Tuning a minibinder against a Psychrobacter DUF4411 protein

The starting design is an 85-residue helical minibinder that rests mainly its second and third helices against a DUF4411 domain-containing protein from Psychrobacter.

Target sequence: MIKYCIDTNAILDLCYRYYPPSIFKNVWDDLEASILSRHICFLISEHIYEEVKDKIILMKYDESIFTQFMEEFNVSKIYKKDYKIDLIQIQAELLNITQLNSSISRNEDDLSNICVAKNENATVITAEQGSQLKITDPNYKRLKIPDTCEHYSVKCQNWISLFQYIGL

Starting binder: SDLDEDDLSDEEKKYALKKLILMIKFLIKKMEEKGDKRTAKNLKSYLKQVKKDGKRAFKRYKFMKKKLKDVVDLDEMDAFIEKNL

The predicted pose of the binder on its target:
């Protein structure tokens, strides 16, 4: 079983921005087939689920496409009660080792997904690019998903890497 | 909180660290009672890290307590901490 935790912007990129199923039906069909044949599992935290729903409302996106994403790819939502204390612990640790107190609060949704990925031994899918600095560096200015994943030994990649893996 | 840890006396830093350690022990107890072995294991690992590196204990304690208000009974937690200080 190969597990991926998909962040908010990666979901929006797949559903609405870059790979919408109305234009890229072949991508969606191939992903669905590969999920079954390669035993792939998509996960999202409840924080990410809620953030996507909020952004759909804000941007006036068609919610039925997000419903299709959840159903067609059999996406598992991991509930807050199952990771909330682990998330609080990770945030408190980051307060100790970084200078980014406000960034840690602002990035709770992203950190929840990394927390789930750490607990589930999953790879994070994100469009965000990392920096050349470790999160413990005094010059580290803004918390980035790939850098945080590296600190916690969580694998991190983008959609293109997954598409290449499955032969799209 | 924006409170600077450098403004605390050595005694205040010691008490903040003791409180943080006891908060984590309380959480371990609650997770073991609930049967949540994964979270208890993660918390035990964090407790070891806190004992090795006690810096910014006041900041960490305040942050965790604020976030725990919807997760545990804060009065029960505070009573546990005060009893064991």
């Amino acid at each position: 079983m190969i597990k991926y935790c998909i962040d908010t912007n990666a979901i929006l990129d797949l559903c609405y921005r870059y790979y919408p199923p109305s234009i890229f039906k072949n991508v969606w069909d191939d992903l669905e087939a590969s999920i079954l044949s390669r035993h792939i599992c998509f996960l999202i935290s409840e924080h990410i689920y809620e953030e996507v729903k909020d952004k759909i409302i804000l941007m006036k996106y068609d919610e039925s496409i997000f419903t299709q994403f959840m159903e067609e790819f059999n996406v598992s939502k991991i509930y807050k009660k199952d990771y909330k204390i682990d998330l609080i612990q990770i945030q408190a640790e980051l307060l100790n080792i970084t200078q980014l107190n406000s960034s840690i609060s602002r990035n709770e949704d992203d950190l929840s997904n990394i927390c789930v990925a750490k607990n589930e031994n999953a790879t994070v899918i994100t469009a965000e690019q990392g920096s050349q600095l470790k999160i413990t560096d005094p010059n580290y200015k803004r918390l980035k998903i790939p850098d945080t994943c590296e600190h916690y030994s969580v694998k991190c990649q983008n959609w293109i890497s997954l598409f290449q893996y499955i032969g799209l | 909180s924006d409170l600077d840890e450098d403004d605390l006396s050595d005694e205040e830093k010691k008490y903040a660290l003791k409180k943080l350690i006891l908060m984590i022990k309380f959480l371990i107890k609650k997770m073991e009672e609930k049967g949540d072995k994964r979270t208890a294991k993660n918390l035990k690992s964090y407790l070891k890290q806190v004992k090795k590196d006690g810096k910014r204990a006041f900041k960490r304690y305040k942050f965790m307590k604020k976030k725990l208000k919807d997760v545990v009974d804060l009065d029960e937690m505070d009573a546990f901490i005060e009893k064991n200080l």

The binder's Met31, Leu43, Phe63, Met64, Leu68 and Val71 cover a hydrophobic strip formed by the target's Ile85, Ile88, Ala92 and Leu95, with polar contacts around the rim. Every structure and outcome here is predicted, not measured. Each design is made from, and compared with, the best so far, called the template.

1. What does D36R do in a binder loop? The predicted effect is positive. Asp36 has no lasting contact, whereas the longer arginine hydrogen-bonds to the backbone of the target's Lys81 and Asp82, probably anchoring the loop. Binder Thr39 also gains a hydrogen bond to target Asp86. This becomes the template.

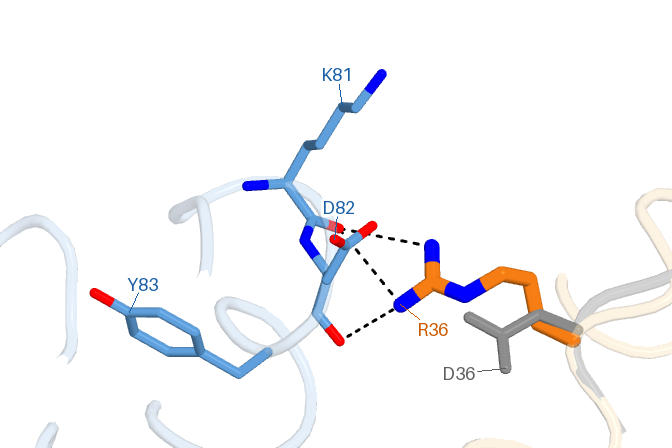
D36R beside target Lys81, Asp82 and Tyr83, with the old side chain gray, the new one orange and target residues blue. Each close-up shows one of several predicted models, with close polar atoms joined by dashes; the text follows the consensus of the predictions, so the two can differ.

2. How do L43F, R60F and L68R fare together? The predicted effect is strongly negative. In the template, these positions touch target Ile85, Ala92 and Asn96, and Ile88, respectively; the new design cannot be placed reliably. A charge against Ile88 is a plausible cause, but either bulky ring could contribute.

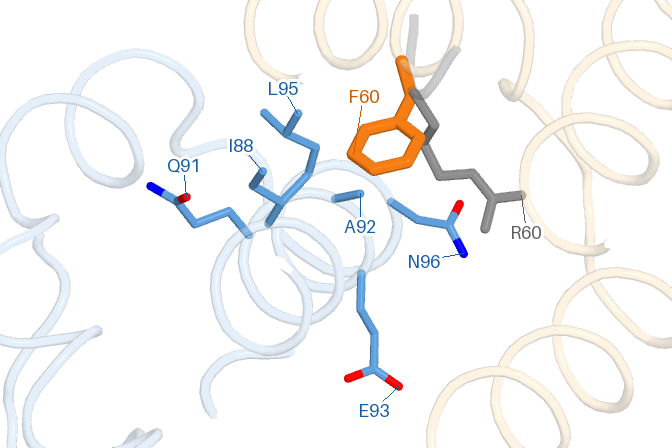
R60F laid onto the earlier pose, near target Ala92 and Asn96.

3. What about K59S with L68K, both in helix 3? The effect is predicted to be strongly negative. Lys59 had rested on target Asn101 and Leu68 on Ile88, and now no dependable arrangement emerges. Burying lysine's charge may be costly, though neither mutation is tested alone.

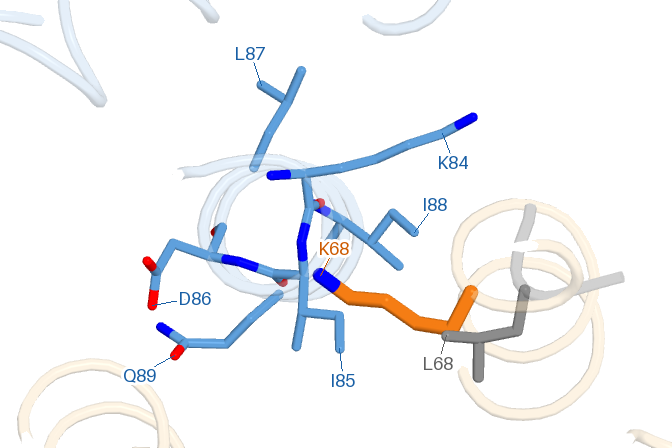
L68K overlaid on the earlier pose, near target Ile85 and Ile88.

4. What happens with R56S, F63D and L68M? The prediction is strongly negative, and the binder's placement is uncertain. The template's Arg56 hydrogen-bonds to target Leu95, Thr98 and Gln99, Phe63 covers Gln91, Ala92 and Leu95, and Leu68 meets Ile88. Methionine stays hydrophobic, so trading the ring for a charge seems a likelier culprit.

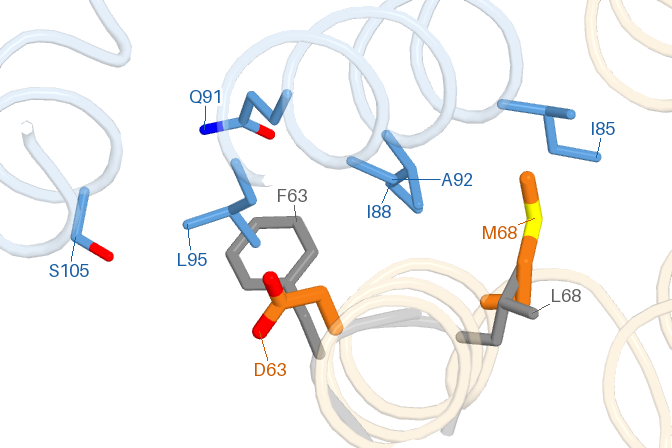
F63D and L68M laid onto the earlier pose, by target Ile88, Ala92 and Leu95.

5. What comes of replacing two arginines through R56K and R60Q? The predicted effect is positive. Gln60 keeps arginine's contacts with target Ala92 and Asn96 and adds a hydrogen bond to Asn96. Lys56 gives up target Leu95 and Gln99, keeps Thr98 and also engages Asn96, whose amide may be better satisfied. Both mutations join the template.

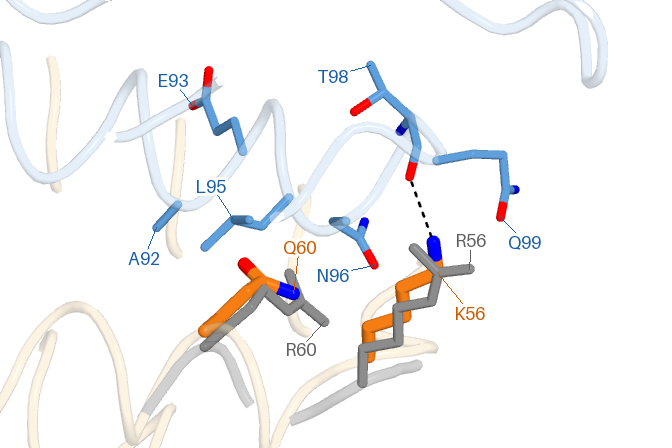
R56K and R60Q around target Ala92, Asn96 and Thr98.

6. Where do E12Q, K67E and V71D lead? To a strongly negative predicted effect. Position 12 stays off the interface. Lys67's salt bridge with target Glu108 becomes a pairing of like charges, while Asp71 bridges to target Lys84 but puts a carboxylate against Ile85, where valine sat. Either could plausibly cost more than the new bridge returns.

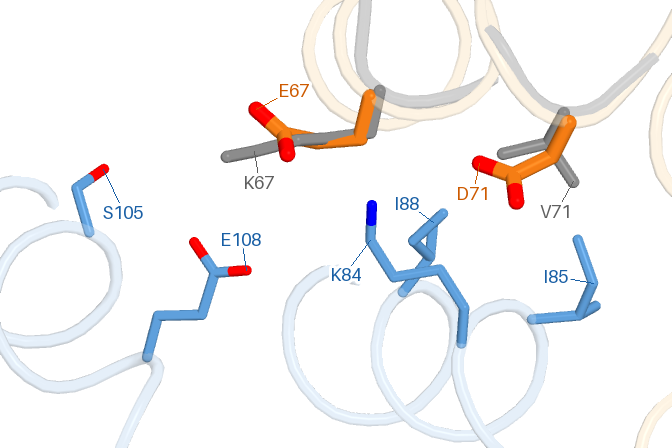
K67E and V71D near target Lys84, Ile85 and Glu108.

7. How does the binder respond to R38V and K56Y? The predicted effect is neutral, so the template stays. Val38 still touches target Asn119 but loses the hydrogen bond there and the salt bridge to Glu120. Tyr56 lies against target Asn96 and Thr98 without lysine's hydrogen bonds. A new bond from binder Asn42 to target Lys118 may compensate.

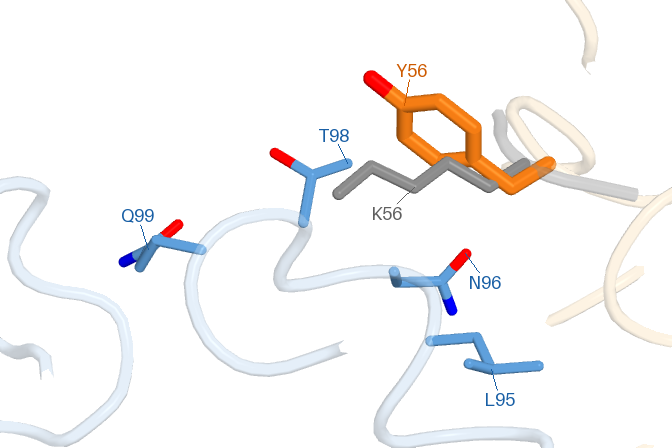
K56Y beside target Asn96 and Thr98.

8. What follows from R36D, G54Y and V71D? The predicted effect is negative. Asp36 surrenders the backbone bonds to target Lys81 and Asp82, and position 54 finds no partner before or after. Asp71 pairs with target Lys84 but leaves Ile85. Undoing the first design's gain probably explains part of the decline.

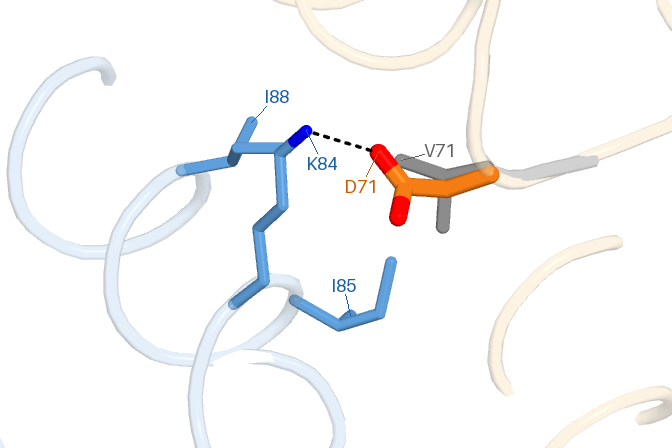
V71D near target Lys84, Ile85 and Ile88.

9. And N42H, Q60Y and V71D together? Their predicted effect is strongly negative. They replace hydrogen-bond partners of target Asp86, Asn119 and Asn96, along with the valine against Lys84 and Ile85. Without a trustworthy model of the complex, contacts cannot tell which matters most.

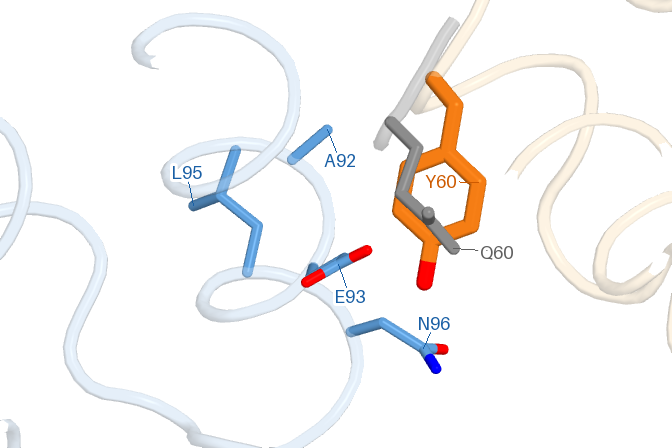
Q60Y near target Ala92, Glu93 and Asn96.

10. What if N42H comes with K56R? The prediction is negative. His42 keeps asparagine's bond to target Asp86 but loses the one to Asn119. Arg56 reaches target Leu95 and Gln99 again, so extra hydrogen bonds in this loop do not guarantee a better design.

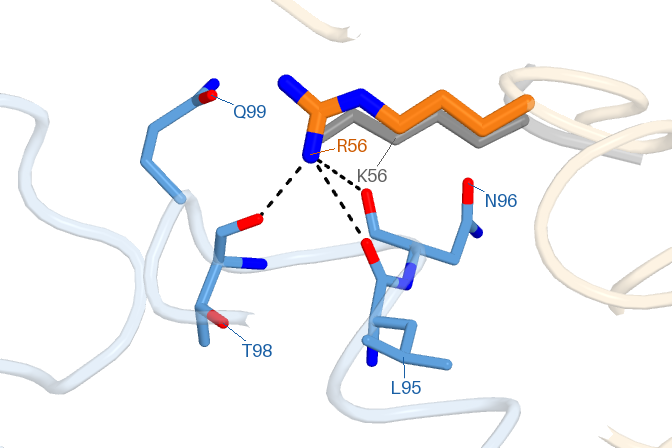
K56R among target Leu95, Asn96, Thr98 and Gln99.

11. How do the smaller side chains of K56T and F63V do? The predicted effect is negative. Thr56 holds target Asn96 but loses Thr98. Val63 touches only target Leu95, leaving the ring's other partners, Gln91 and Ala92. Reduced coverage is a reasonable explanation.

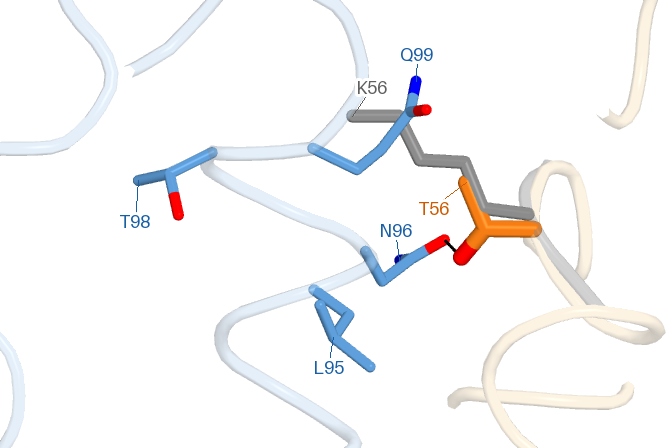
K56T beside target Asn96 and Thr98.

12. What does R38K do alone? The predicted effect is neutral, and the template keeps arginine. Lys38 still leans on target Asn119, without the backbone hydrogen bond or the Glu120 salt bridge. These rim interactions seem to add little, perhaps because water competes for them.

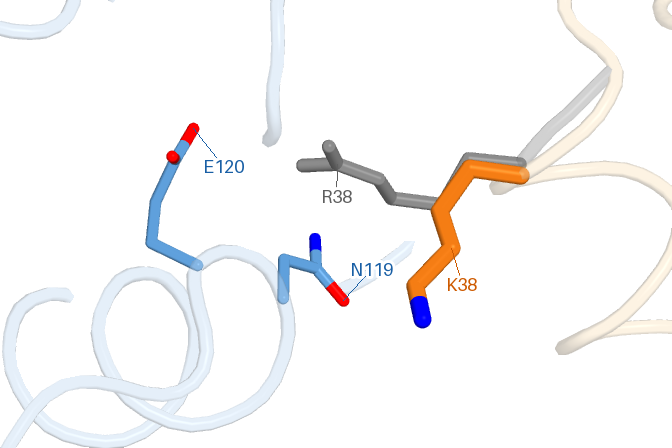
R38K next to target Asn119 and Glu120.

13. And L68A by itself? The effect is predicted to be strongly negative. Leucine nestles against target Ile88, which alanine's methyl group hardly reaches. Binder Phe63 picks up contact with Ile88, yet that is not enough. This single mutation suggests that hydrophobic bulk at 68 matters greatly.

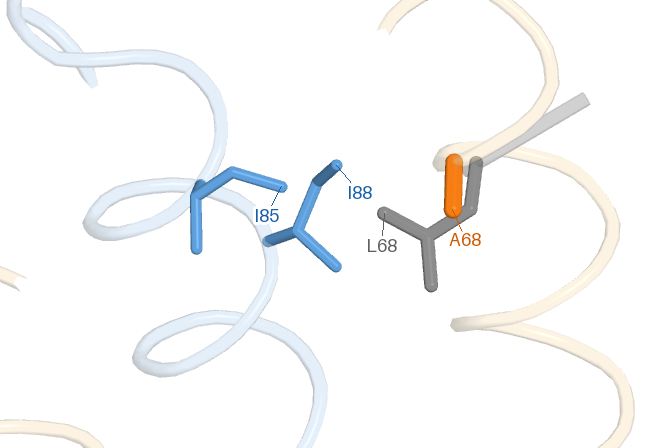
L68A opposite target Ile85 and Ile88.

14. What is the result of Q60Y alone? A strongly negative predicted effect. Tyrosine still hydrogen-bonds to target Asn96 but loses Ala92. Binder Lys56 also loses its packing on target Asn96 and its bond to Thr98, and Lys59 leaves Asn101. The large ring may pry this end of the interface apart.

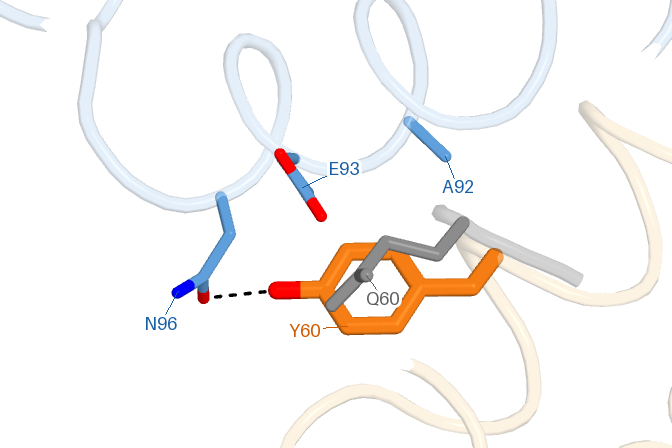
Q60Y beside target Ala92 and Asn96.

15. What do Q49S, K67E and V71E bring? The predicted effect is positive, and all three enter the template. Position 49 has no steady contact either way. Glu67 trades lysine's bridge to target Glu108 for one to Lys84, despite the nearby like charge. Glu71 retains valine's contacts with target Lys84 and Ile85, and binder Phe63 adds Ile88. K67E also appears in design 6, without its own Lys84 bridge, so its value seems to depend on its neighbors.

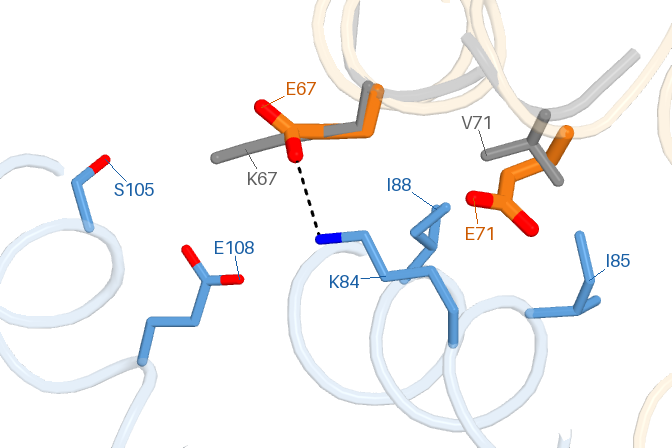
K67E and V71E near target Lys84, Ile85 and Glu108.

16. How do T39N and E71D play out? The predicted effect is strongly negative. Asn39 keeps threonine's hydrogen bond to target Asp86, but both mutated positions lose Ile85. Asp71 bridges to target Lys84 while binder Glu67 stops doing so, and Arg36 loses its bond to target Asp82. Uncovering Ile85 probably contributes.

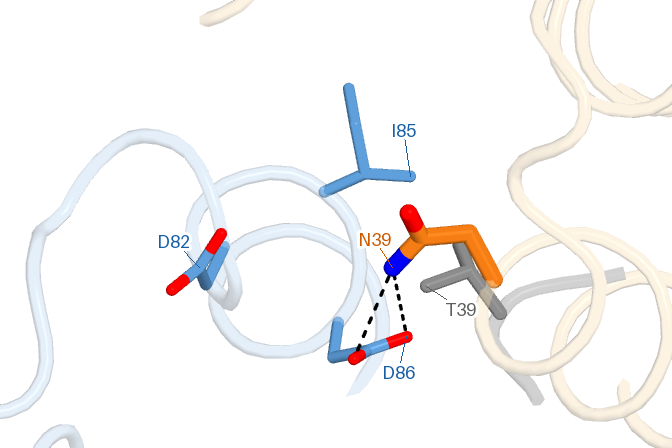
T39N beside target Asp82, Ile85 and Asp86.

The best overall is design 15, which carries D36R, Q49S, R56K, R60Q, K67E and V71E and is predicted to be far better than the start.

Final binder: SDLDEDDLSDEEKKYALKKLILMIKFLIKKMEEKGRKRTAKNLKSYLKSVKKDGKKAFKQYKFMKKELKDEVDLDEMDAFIEKNL

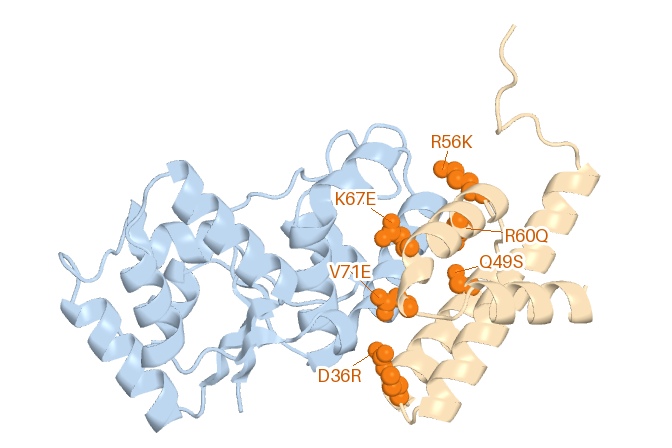
The final complex, with the target pale blue, the binder pale orange and side chains that differ from the start as orange spheres.

The predictions favor a binder that keeps the target's hydrophobic strip covered: Leu68 on Ile88 most clearly, and probably a large ring at 63 and Thr39 against Ile85. At the edges, they favor Arg36 reaching the target backbone, and a slim, polar Gln60 with Lys56 around target Asn96. Glutamates at binder positions 67 and 71 are favored together near target Lys84, while position 38 tolerates change.

They argue against shrinking Leu68 or putting tyrosine at 60. Positive charge at 68, aspartate or valine at 63, histidine at 42 and aspartate at 71 also look worth avoiding, although each is seen only alongside other mutations.